# Fitting a three-helix minibinder to the spore protease YyaC

How does a small protein get a grip on a surface where oily and polar groups sit side by side? This site on the clostridial spore protease YyaC mixes aromatic rings, a methionine and a valine with amides and an acid. A binder has to cover the greasy parts without cutting the polar ones off from hydrogen-bond partners.

The target sequence: MLSFPFLARSPSTEPHPPAKVKYHYQDPLVVEKLSEALQEYLLRLNPPPARPLVVVGIGTDRSTGDSLGPLVGSKLAAFPDLPAAVYGTLEDPVHASNLKEKLELITATFGNPFIMAIDACLGHSENVGNITLAPGALKPGAGVNKNLPAVGDLHFTGIVNVGGYMEYFVLQNTRLSLVMRMADQIAMAIYRGIRRRHGLEDDLPAAQGFQ

The starting binder, 68 residues long: SVFNMDDPEDRRFARRIMELYERFQAVRARGGEDSPEMADVFASDDALLASPEAREKFQALIEWLAQQ

Folding the sequences together gives this model.
Amino acid sequence: MLSFPFLARSPSTEPHPPAKVKYHYQDPLVVEKLSEALQEYLLRLNPPPARPLVVVGIGTDRSTGDSLGPLVGSKLAAFPDLPAAVYGTLEDPVHASNLKEKLELITATFGNPFIMAIDACLGHSENVGNITLAPGALKPGAGVNKNLPAVGDLHFTGIVNVGGYMEYFVLQNTRLSLVMRMADQIAMAIYRGIRRRHGLEDDLPAAQGFQ
Amino acid sequence: SVFNMDDPEDRRFARRIMELYERFQAVRARGGEDSPEMADVFASDDALLASPEAREKFQALIEWLAQQ
Repeated sequence: MLSFPFLARSPSTEPHPPAKVKYHYQDPLVVEKLSEALQEYLLRLNPPPARPLVVVGIGTDRSTGDSLGPLVGSKLAAFPDLPAAVYGTLEDPVHASNLKEKLELITATFGNPFIMAIDACLGHSENVGNITLAPGALKPGAGVNKNLPAVGDLHFTGIVNVGGYMEYFVLQNTRLSLVMRMADQIAMAIYRGIRRRHGLEDDLPAAQGFQ
Repeated sequence: SVFNMDDPEDRRFARRIMELYERFQAVRARGGEDSPEMADVFASDDALLASPEAREKFQALIEWLAQQ
């Protein structure tokens, strides 16, 4: 056999996660559902021998609506025993003006990283409050910054407010409580999902994590 | 409802916000992101949206616009 006819991962005999998943941040089971989906995506997309796992929170603390990524990053940095590197925190954010530089640093540091990106977005009113997890790259700041490079192999997106109108003012007027709750759910889902992927976490009832 | 376009006060609020956003876009279009004019735009935005009631009204306005 001469070739790698495609950059395929080995077929799995387990059920595949869907092309993306979407759960509302107020769903009582959102952390468990997202962490299970994340574990399945990581097993499928980053099988052994696993690439170094890197989480990149994208955004700033200049507005509540753009702070989701850095909030998740800061929460993850506070967890013990996460077998992943974390970039993009409130104190050291990854955002439009430094994204390319940060991605170059990450690649130089880890060689062939598996990157999981997190960003807020604006969307249709019926989707506000939904957290999505999907394979493939995230195009950061969709709707406000059109020239940013695509990021990652897997991504979370939080839909924090209605898009299409006055986006800079909308991000500034986005409820901090919504963004903070989403950040809690995403951070805990990432923490549990990564640890389950690496055999570090067996069983966590949903009610005992973040409340 | 928190926001009703038939209410003259709500129309005035919407007009003020949209005029301010037009100023934002004009300043941004000429590269003025770090200018005193942009700082004045954001100060005016903060003043218009200082109260929880005003923030709810702005939220209702953008949701109303999305339905049009």

All structures and binding outcomes here are computed predictions, with no experiment behind them.

Binder helices 1 and 3 both meet the target's Met166 and Phe169, while helix 2 lies against target Phe169 and Gln172. Each variant is made from the working design, meaning the best so far, and compared with it.

## Helix 1 beside target Met166

How does a variant with Ile17→Met and Met18→Phe bind compared with the starting design? It is predicted to bind far more tightly, and it becomes the working design. Binder Ile17 rests on target Met166, whereas the longer, more flexible methionine also reaches Phe169. Binder Met18 has no steady partner, but a phenylalanine there settles against target Met166. Fuller burial of this hydrophobic patch probably explains the gain, though neither mutation can be credited alone.

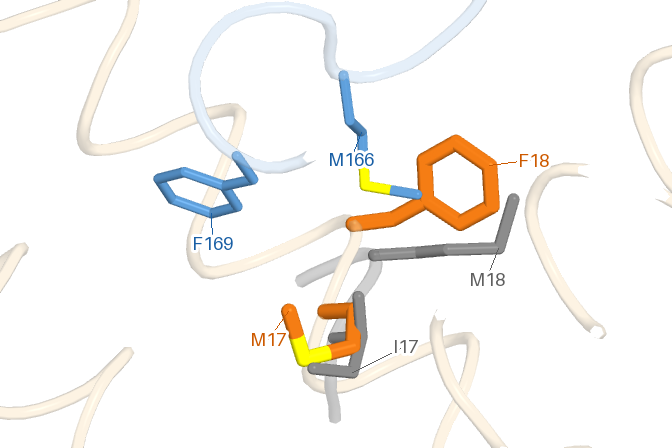
Ile17→Met and Met18→Phe, with old side chains in grey, new ones in orange, and target Met166 and Phe169 in blue. Throughout, dashed lines are the polar contacts of just the one model drawn; the discussion ignores those that don't recur across predictions.

## The rings around target Met166 and Phe169

Do Phe42→Ser and Phe58→Leu favour binding or disfavour it? They strongly disfavour it in the prediction, which finds no reliable placement for the binder. On helix 2, Phe42 normally covers target Phe169 and Gln172, while Phe58 on helix 3 nestles among target Met166, Phe169, Val170 and Asn173. Replacing both rings with smaller groups probably leaves much of that surface uncovered.

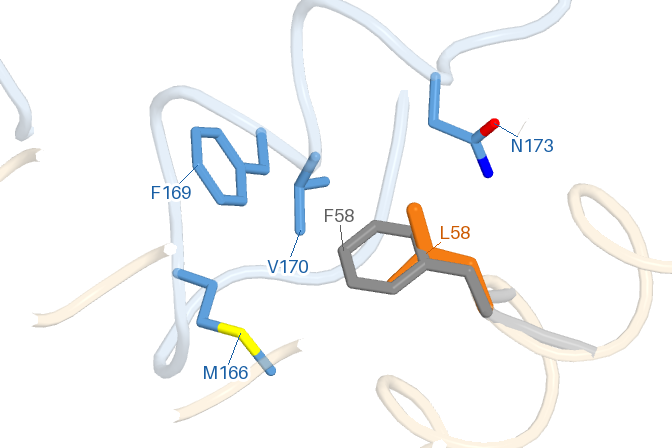
Phe58→Leu, overlaid on the earlier pose, with target Met166, Phe169, Val170 and Asn173.

How do Phe13→Leu and Phe18→Leu affect the binder? This variant is expected to underperform the working design badly, and its position on the target becomes uncertain. Both mutations lie on helix 1, where Phe13 makes no lasting target contact and Phe18 leans on target Met166. Losing the latter ring is a plausible cause, but Phe13 could matter to the binder's own fold.

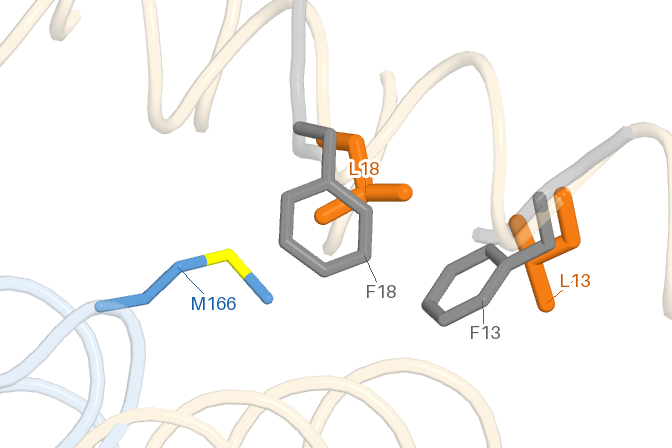
Phe18→Leu and Phe13→Leu, overlaid on the earlier pose, with target Met166.

Would Leu20→Met and Phe58→Glu disrupt binding? Yes, modelled binding is severely disrupted, and no convincing complex emerges. Binder Leu20, on helix 1, ordinarily touches target Phe169, and methionine at least stays nonpolar. Glutamate brings a charge to the largely oily spot that binder Phe58 fills. Burying a carboxylate is costly, which makes it the likelier culprit on chemical grounds.

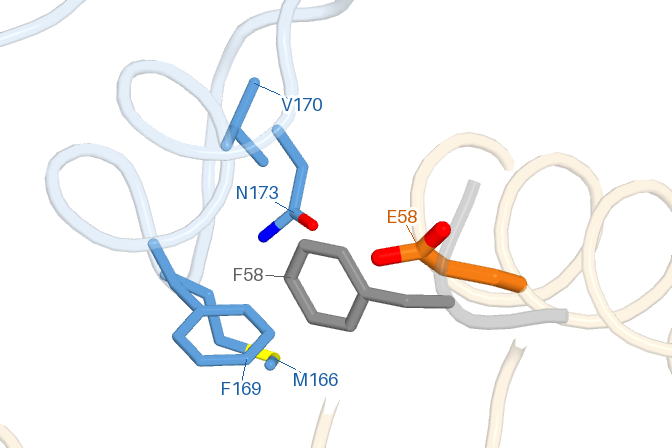
Phe58→Glu with target Met166, Phe169, Val170 and Asn173.

How does the Phe42→Asp and Leu65→Gln variant compare? It is predicted to bind more weakly. Binder Asp42 trades the ring's packing for a hydrogen bond to target Tyr168, while Gln65 on helix 3 stays against target Tyr165. Helix 1 changes partners too: Phe18 and Tyr21 pick up target Tyr165, but Met17 leaves target Met166 and Phe169, and Tyr21 loses its hydrogen bond to the backbone of target Glu167. The new contacts apparently cannot repay those losses.

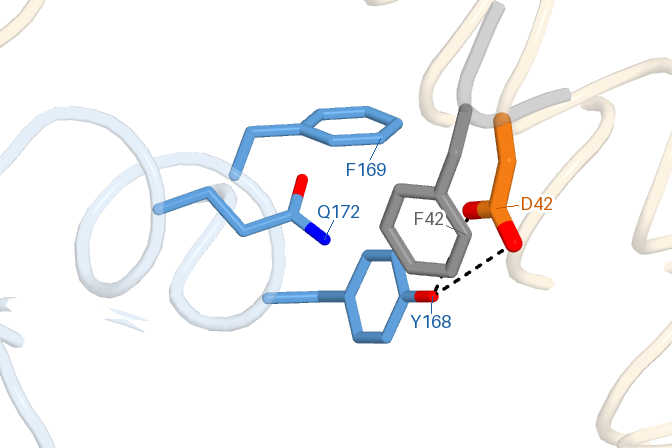
Phe42→Asp with target Tyr168, Phe169 and Gln172.

Do Tyr21→Gln and Phe58→Tyr help binding or hinder it? They are predicted to hinder it greatly, leaving no trustworthy binding mode. Glutamine lacks the ring that binder Tyr21 lays on target Met166 and Phe169, and may not reach the Glu167 backbone. Tyrosine at binder position 58 keeps a ring but adds a hydroxyl, for which there may be neither room nor a partner.

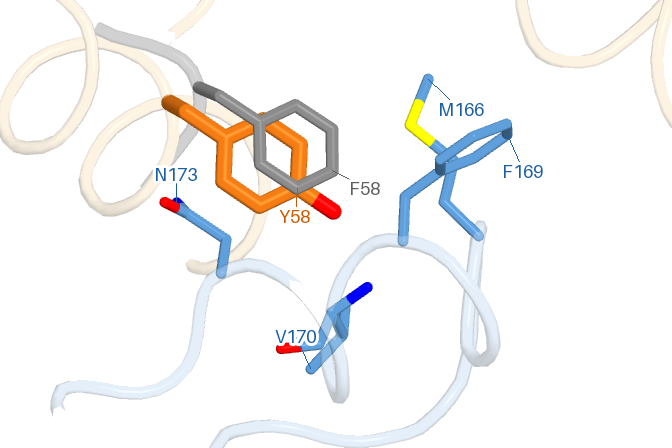
Phe58→Tyr with target Met166, Phe169, Val170 and Asn173.

## Helix 3 along the target loop

What do Gln59→Ile and Leu61→Arg do to the design? It is expected to fall far behind, and it cannot be placed with confidence. Binder Gln59 hydrogen-bonds to target Asn161, which an isoleucine side chain cannot do. Binder Leu61 only grazes target Met166, but arginine would put a charge near that nonpolar residue. Either change could be responsible.

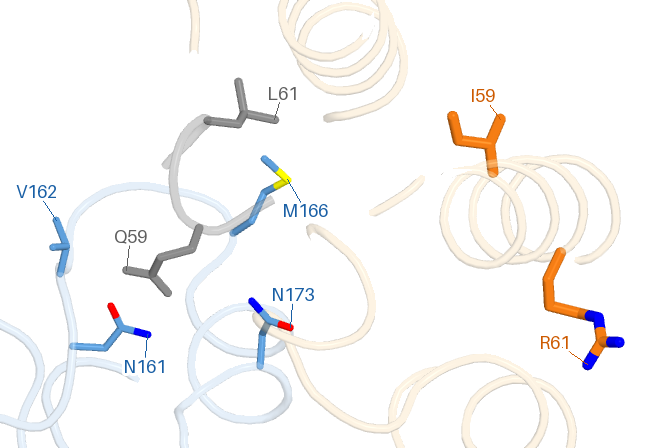
Gln59→Ile and Leu61→Arg, overlaid on the earlier pose, with target Asn161, Val162, Met166 and Asn173.

## The middle of helix 1

Would Tyr21→Phe and Glu63→Asp disturb binding? Yes, predicted binding suffers heavily. Binder Phe21 still covers target Met166 and Phe169, but without a hydroxyl it makes no bond to the Glu167 backbone, and binder Met17 slips off target Phe169. On helix 3, either acid at position 63 merely brushes target Val162. The contacts point to the missing hydroxyl, although the paired mutation prevents a firm conclusion.

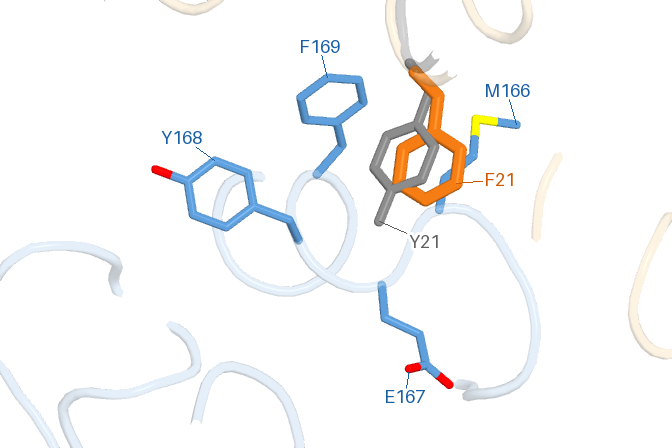
Tyr21→Phe with target Met166, Glu167, Tyr168 and Phe169.

How well does a variant with Met17→Ile and Tyr21→Asn bind? Its computed binding is weaker than the working design's. Binder Ile17 keeps target Met166 but misses Phe169. Binder Asn21 touches both, yet loses the bond to the target's Glu167 backbone, suggesting that a polar group also needs enough reach. Elsewhere, binder Arg28 loses its hydrogen bond to target Tyr168, and binder Phe58 parts from target Met166.

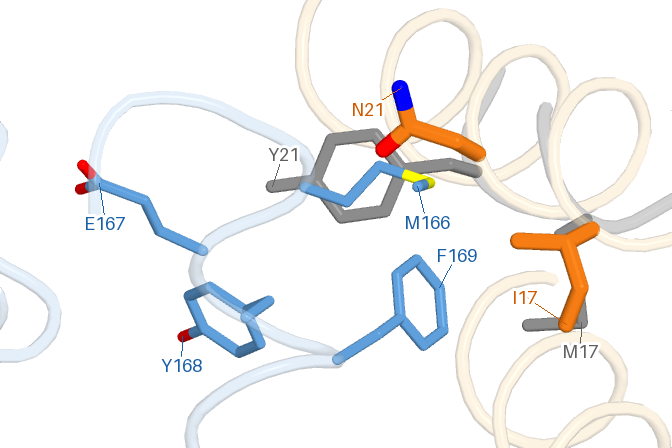
Tyr21→Asn and Met17→Ile with target Met166, Glu167, Tyr168 and Phe169.

Do Tyr21→Leu and Gln59→Leu work for binding or against it? Strongly against it, according to a prediction that yields no dependable arrangement of the two proteins. Leucine side chains can make neither the hydrogen bond to the target's Glu167 backbone nor the one to its Asn161. Extra hydrophobicity seems a poor substitute for these directional contacts.

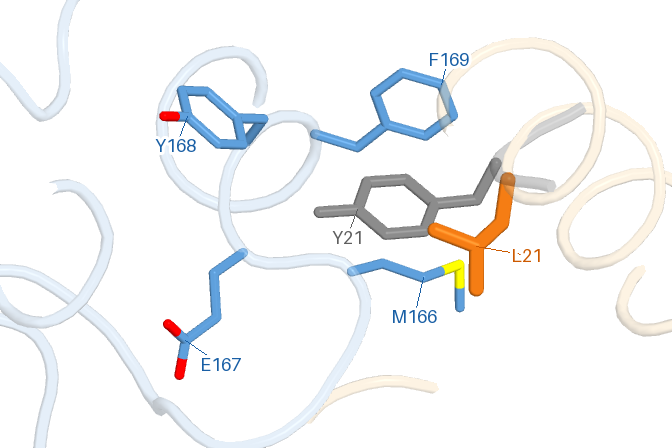
Tyr21→Leu, overlaid on the earlier pose, with target Met166, Glu167, Tyr168 and Phe169.

How does the binder fare with Phe24→Val and Glu56→Gln? It is predicted to underperform. Binder Val24 still meets target Tyr168 and Phe169, though presumably over less area than a ring does. On helix 3, Gln56 gives up the glutamate's faint contact with target Arg175. A salt bridge appears between binder Asp34 and target Arg62, evidently without making up the difference.

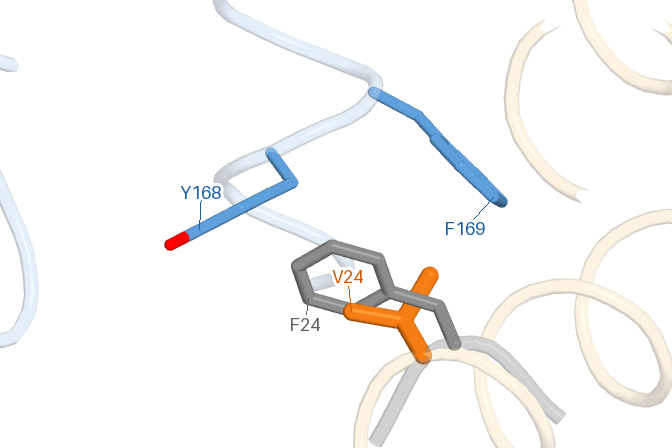
Phe24→Val with target Tyr168 and Phe169.

Would Phe24→Tyr and Leu65→Met impair binding? Yes, the modelled interaction is weaker. Binder Tyr24 keeps the packing against target Tyr168 and Phe169, while binder Met65 stays on target Tyr165 and adds a backbone hydrogen bond with it. These contacts do not explain the decline.

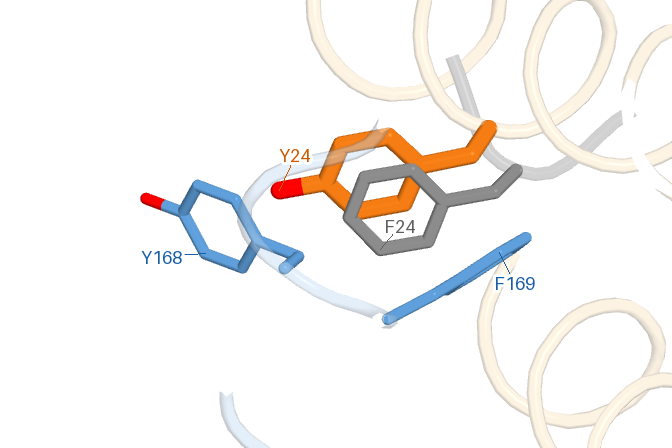
Phe24→Tyr with target Tyr168 and Phe169.

## Helix 3 against the target helix

How does the Phe18→Leu and Phe58→Tyr variant compare with the working design? It is expected to bind far more weakly, and its orientation is unresolved. Both original binder rings touch target Met166, so this pair alters that residue's surroundings from helices 1 and 3 together. Each mutation has already appeared in a poor variant, and their effects cannot be separated here.

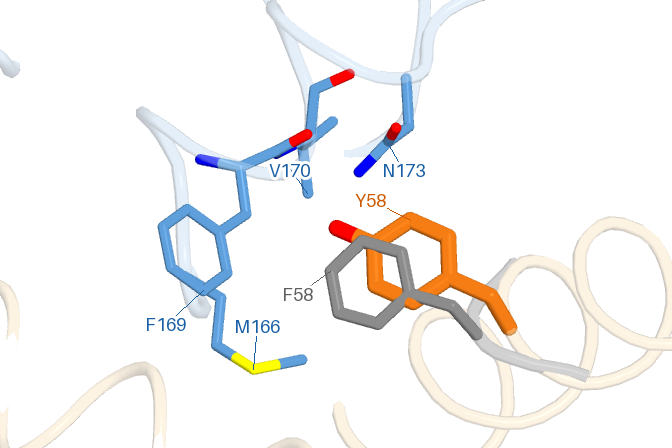
Phe58→Tyr among target Met166, Phe169, Val170 and Asn173.

Do Val41→Ile and Phe58→Ser favour the interaction? They are predicted to disfavour it sharply, with no credible docked structure. Val41 on binder helix 2 normally touches target Phe169, and isoleucine adds just one carbon. Serine removes the whole ring at binder position 58, probably leaving a gap that so small an addition cannot offset.

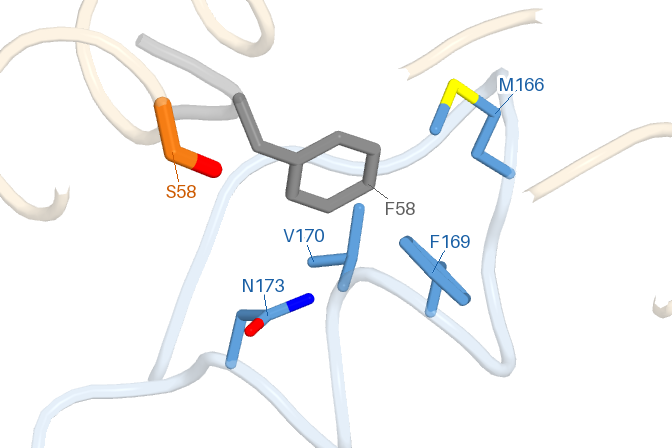
Phe58→Ser with target Met166, Phe169, Val170 and Asn173.

What is the effect of Phe58→Tyr with Gln59→Phe? The variant is expected to do much worse, and the modelling cannot settle where it sits. Phenylalanine at binder position 59 forfeits the amide that bonds to target Asn161. Tyrosine at 58 has now fared badly alongside several different mutations, which suggests, without proving, that its hydroxyl is unwelcome.

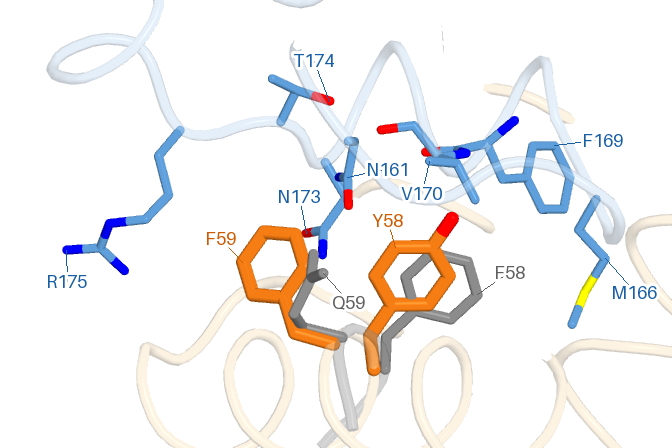
Phe58→Tyr and Gln59→Phe, overlaid on the earlier pose, with target residues including Asn161, Met166, Phe169, Val170 and Asn173.

## Helix 2 and the polar rim

Would Gln25→Glu and Phe42→Leu disrupt binding? No, they enhance predicted binding, and both pass into the working design. Position 25 on binder helix 1 has no steady target partner before or after. Binder Leu42 gives up the ring's contacts with target Phe169 and Gln172 and only skims Tyr168. Meanwhile, binder Tyr21 gains packing on target Tyr168 as binder Arg28 loses its hold there. Repacking around that tyrosine may help, but the contacts offer no clear explanation.

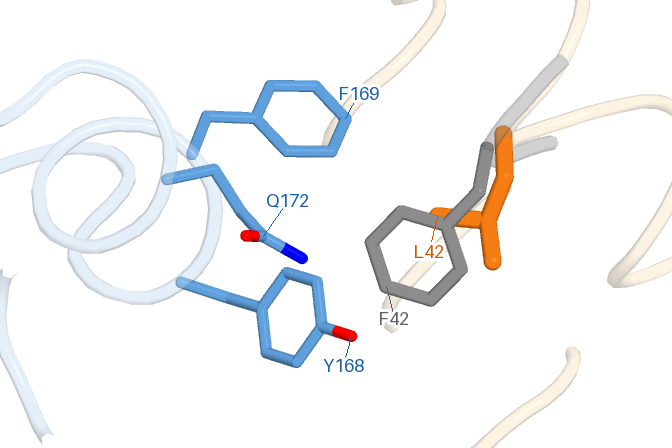
Phe42→Leu with target Tyr168, Phe169 and Gln172.

How does a variant with Met5→Pro and Glu56→Asp bind? It is predicted to bind about as well as the working design, so neither mutation is kept. In a binder loop, Pro5 finds target Leu2 where methionine had no regular contact, while the shorter Asp56 loses the salt bridge that Glu56 currently makes with target Arg175. Binder Arg28 gains a hydrogen bond to the backbone of target Val144, and binder Tyr21 stops packing on target Tyr168. The changes seem to cancel.

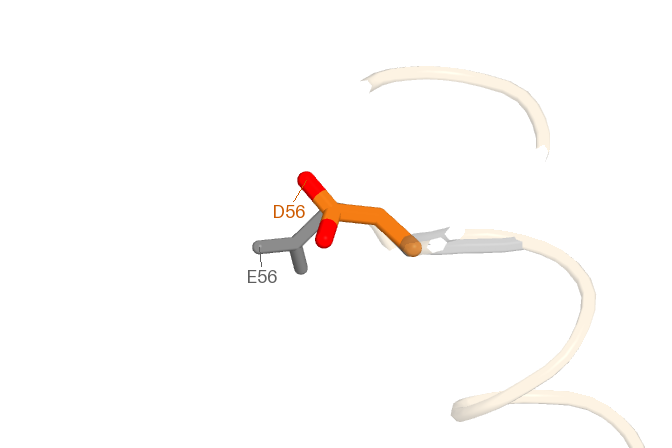
Glu56→Asp, with the old binder overlaid on the new pose and no target residue near enough to draw.

Do Met5→Pro and Asp45→Lys favour binding or disfavour it? They favour it in the prediction, and both are carried forward. On binder helix 2, Lys45 keeps the contact with target Phe169 and adds a hydrogen bond to Gln172. Lysine plausibly suits this boundary, with a hydrocarbon stem for the ring and an amine for the amide. Binder Glu56 loses its salt bridge to target Arg175. Pro5 has no stable target contact this time, but could still contribute by stiffening the binder's loop.

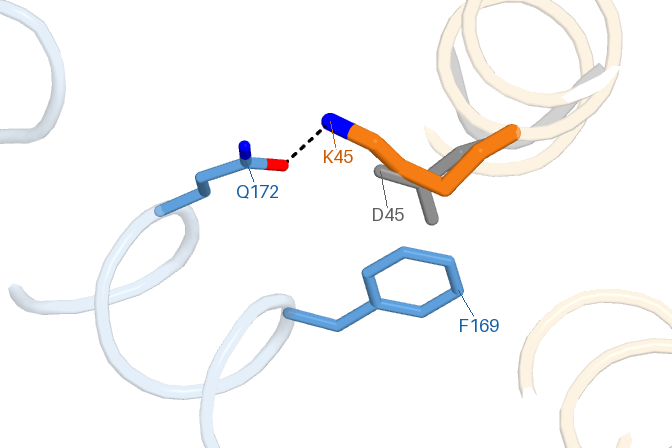
Asp45→Lys with target Phe169 and Gln172.

## The interface as a whole

The best design carries Met5→Pro, Ile17→Met, Met18→Phe, Gln25→Glu, Phe42→Leu and Asp45→Lys. It is predicted to bind far better than the start, and its interface is modelled with confidence.

Its sequence: SVFNPDDPEDRRFARRMFELYERFEAVRARGGEDSPEMADVLASKDALLASPEAREKFQALIEWLAQQ

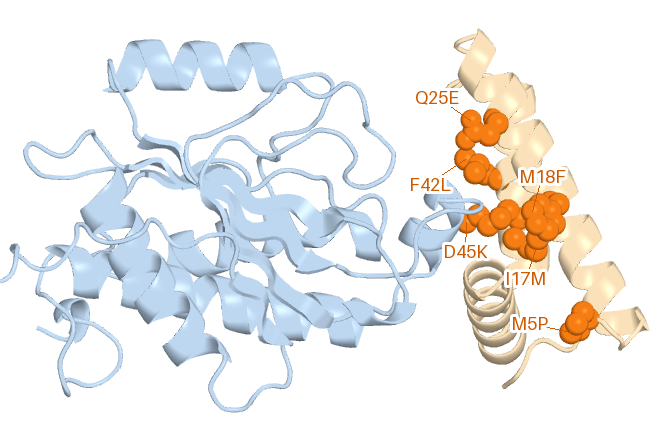
The whole complex, with the target in pale blue, the binder in pale orange, and side chains that differ from the start as orange spheres.

The predictions favour a broad nonpolar cover over target Met166 and Phe169. Binder helix 1 supplies a flexible Met17, aromatic Phe18 and Phe24, and Leu20. Helix 3 supplies Phe58, supported by Ile62 on target Val170 and Leu65 on target Tyr165.

They also favour polar groups with the reach to meet specific partners. In the best design, binder Tyr21 combines ring packing with hydrogen bonds to the backbone of target Glu167 and Tyr168. Binder Arg28 again engages target Tyr168, while binder Lys45, Arg55 and Gln59 bond to target Gln172, Asn173 and Asn161, respectively. A ring at binder position 42 appears dispensable, as does the salt bridge to target Arg175.

Because the mutations come in pairs, advice on single positions remains an inference. The clearest warning is against replacing binder Phe58 or Tyr21, since every such variant is predicted to bind worse, even when the change at that position is a single hydroxyl. The predictions also discourage shrinking Phe18, swapping Phe24 for valine or tyrosine, putting a small polar residue at position 42, and trading the amide of Gln59 for a hydrophobic side chain.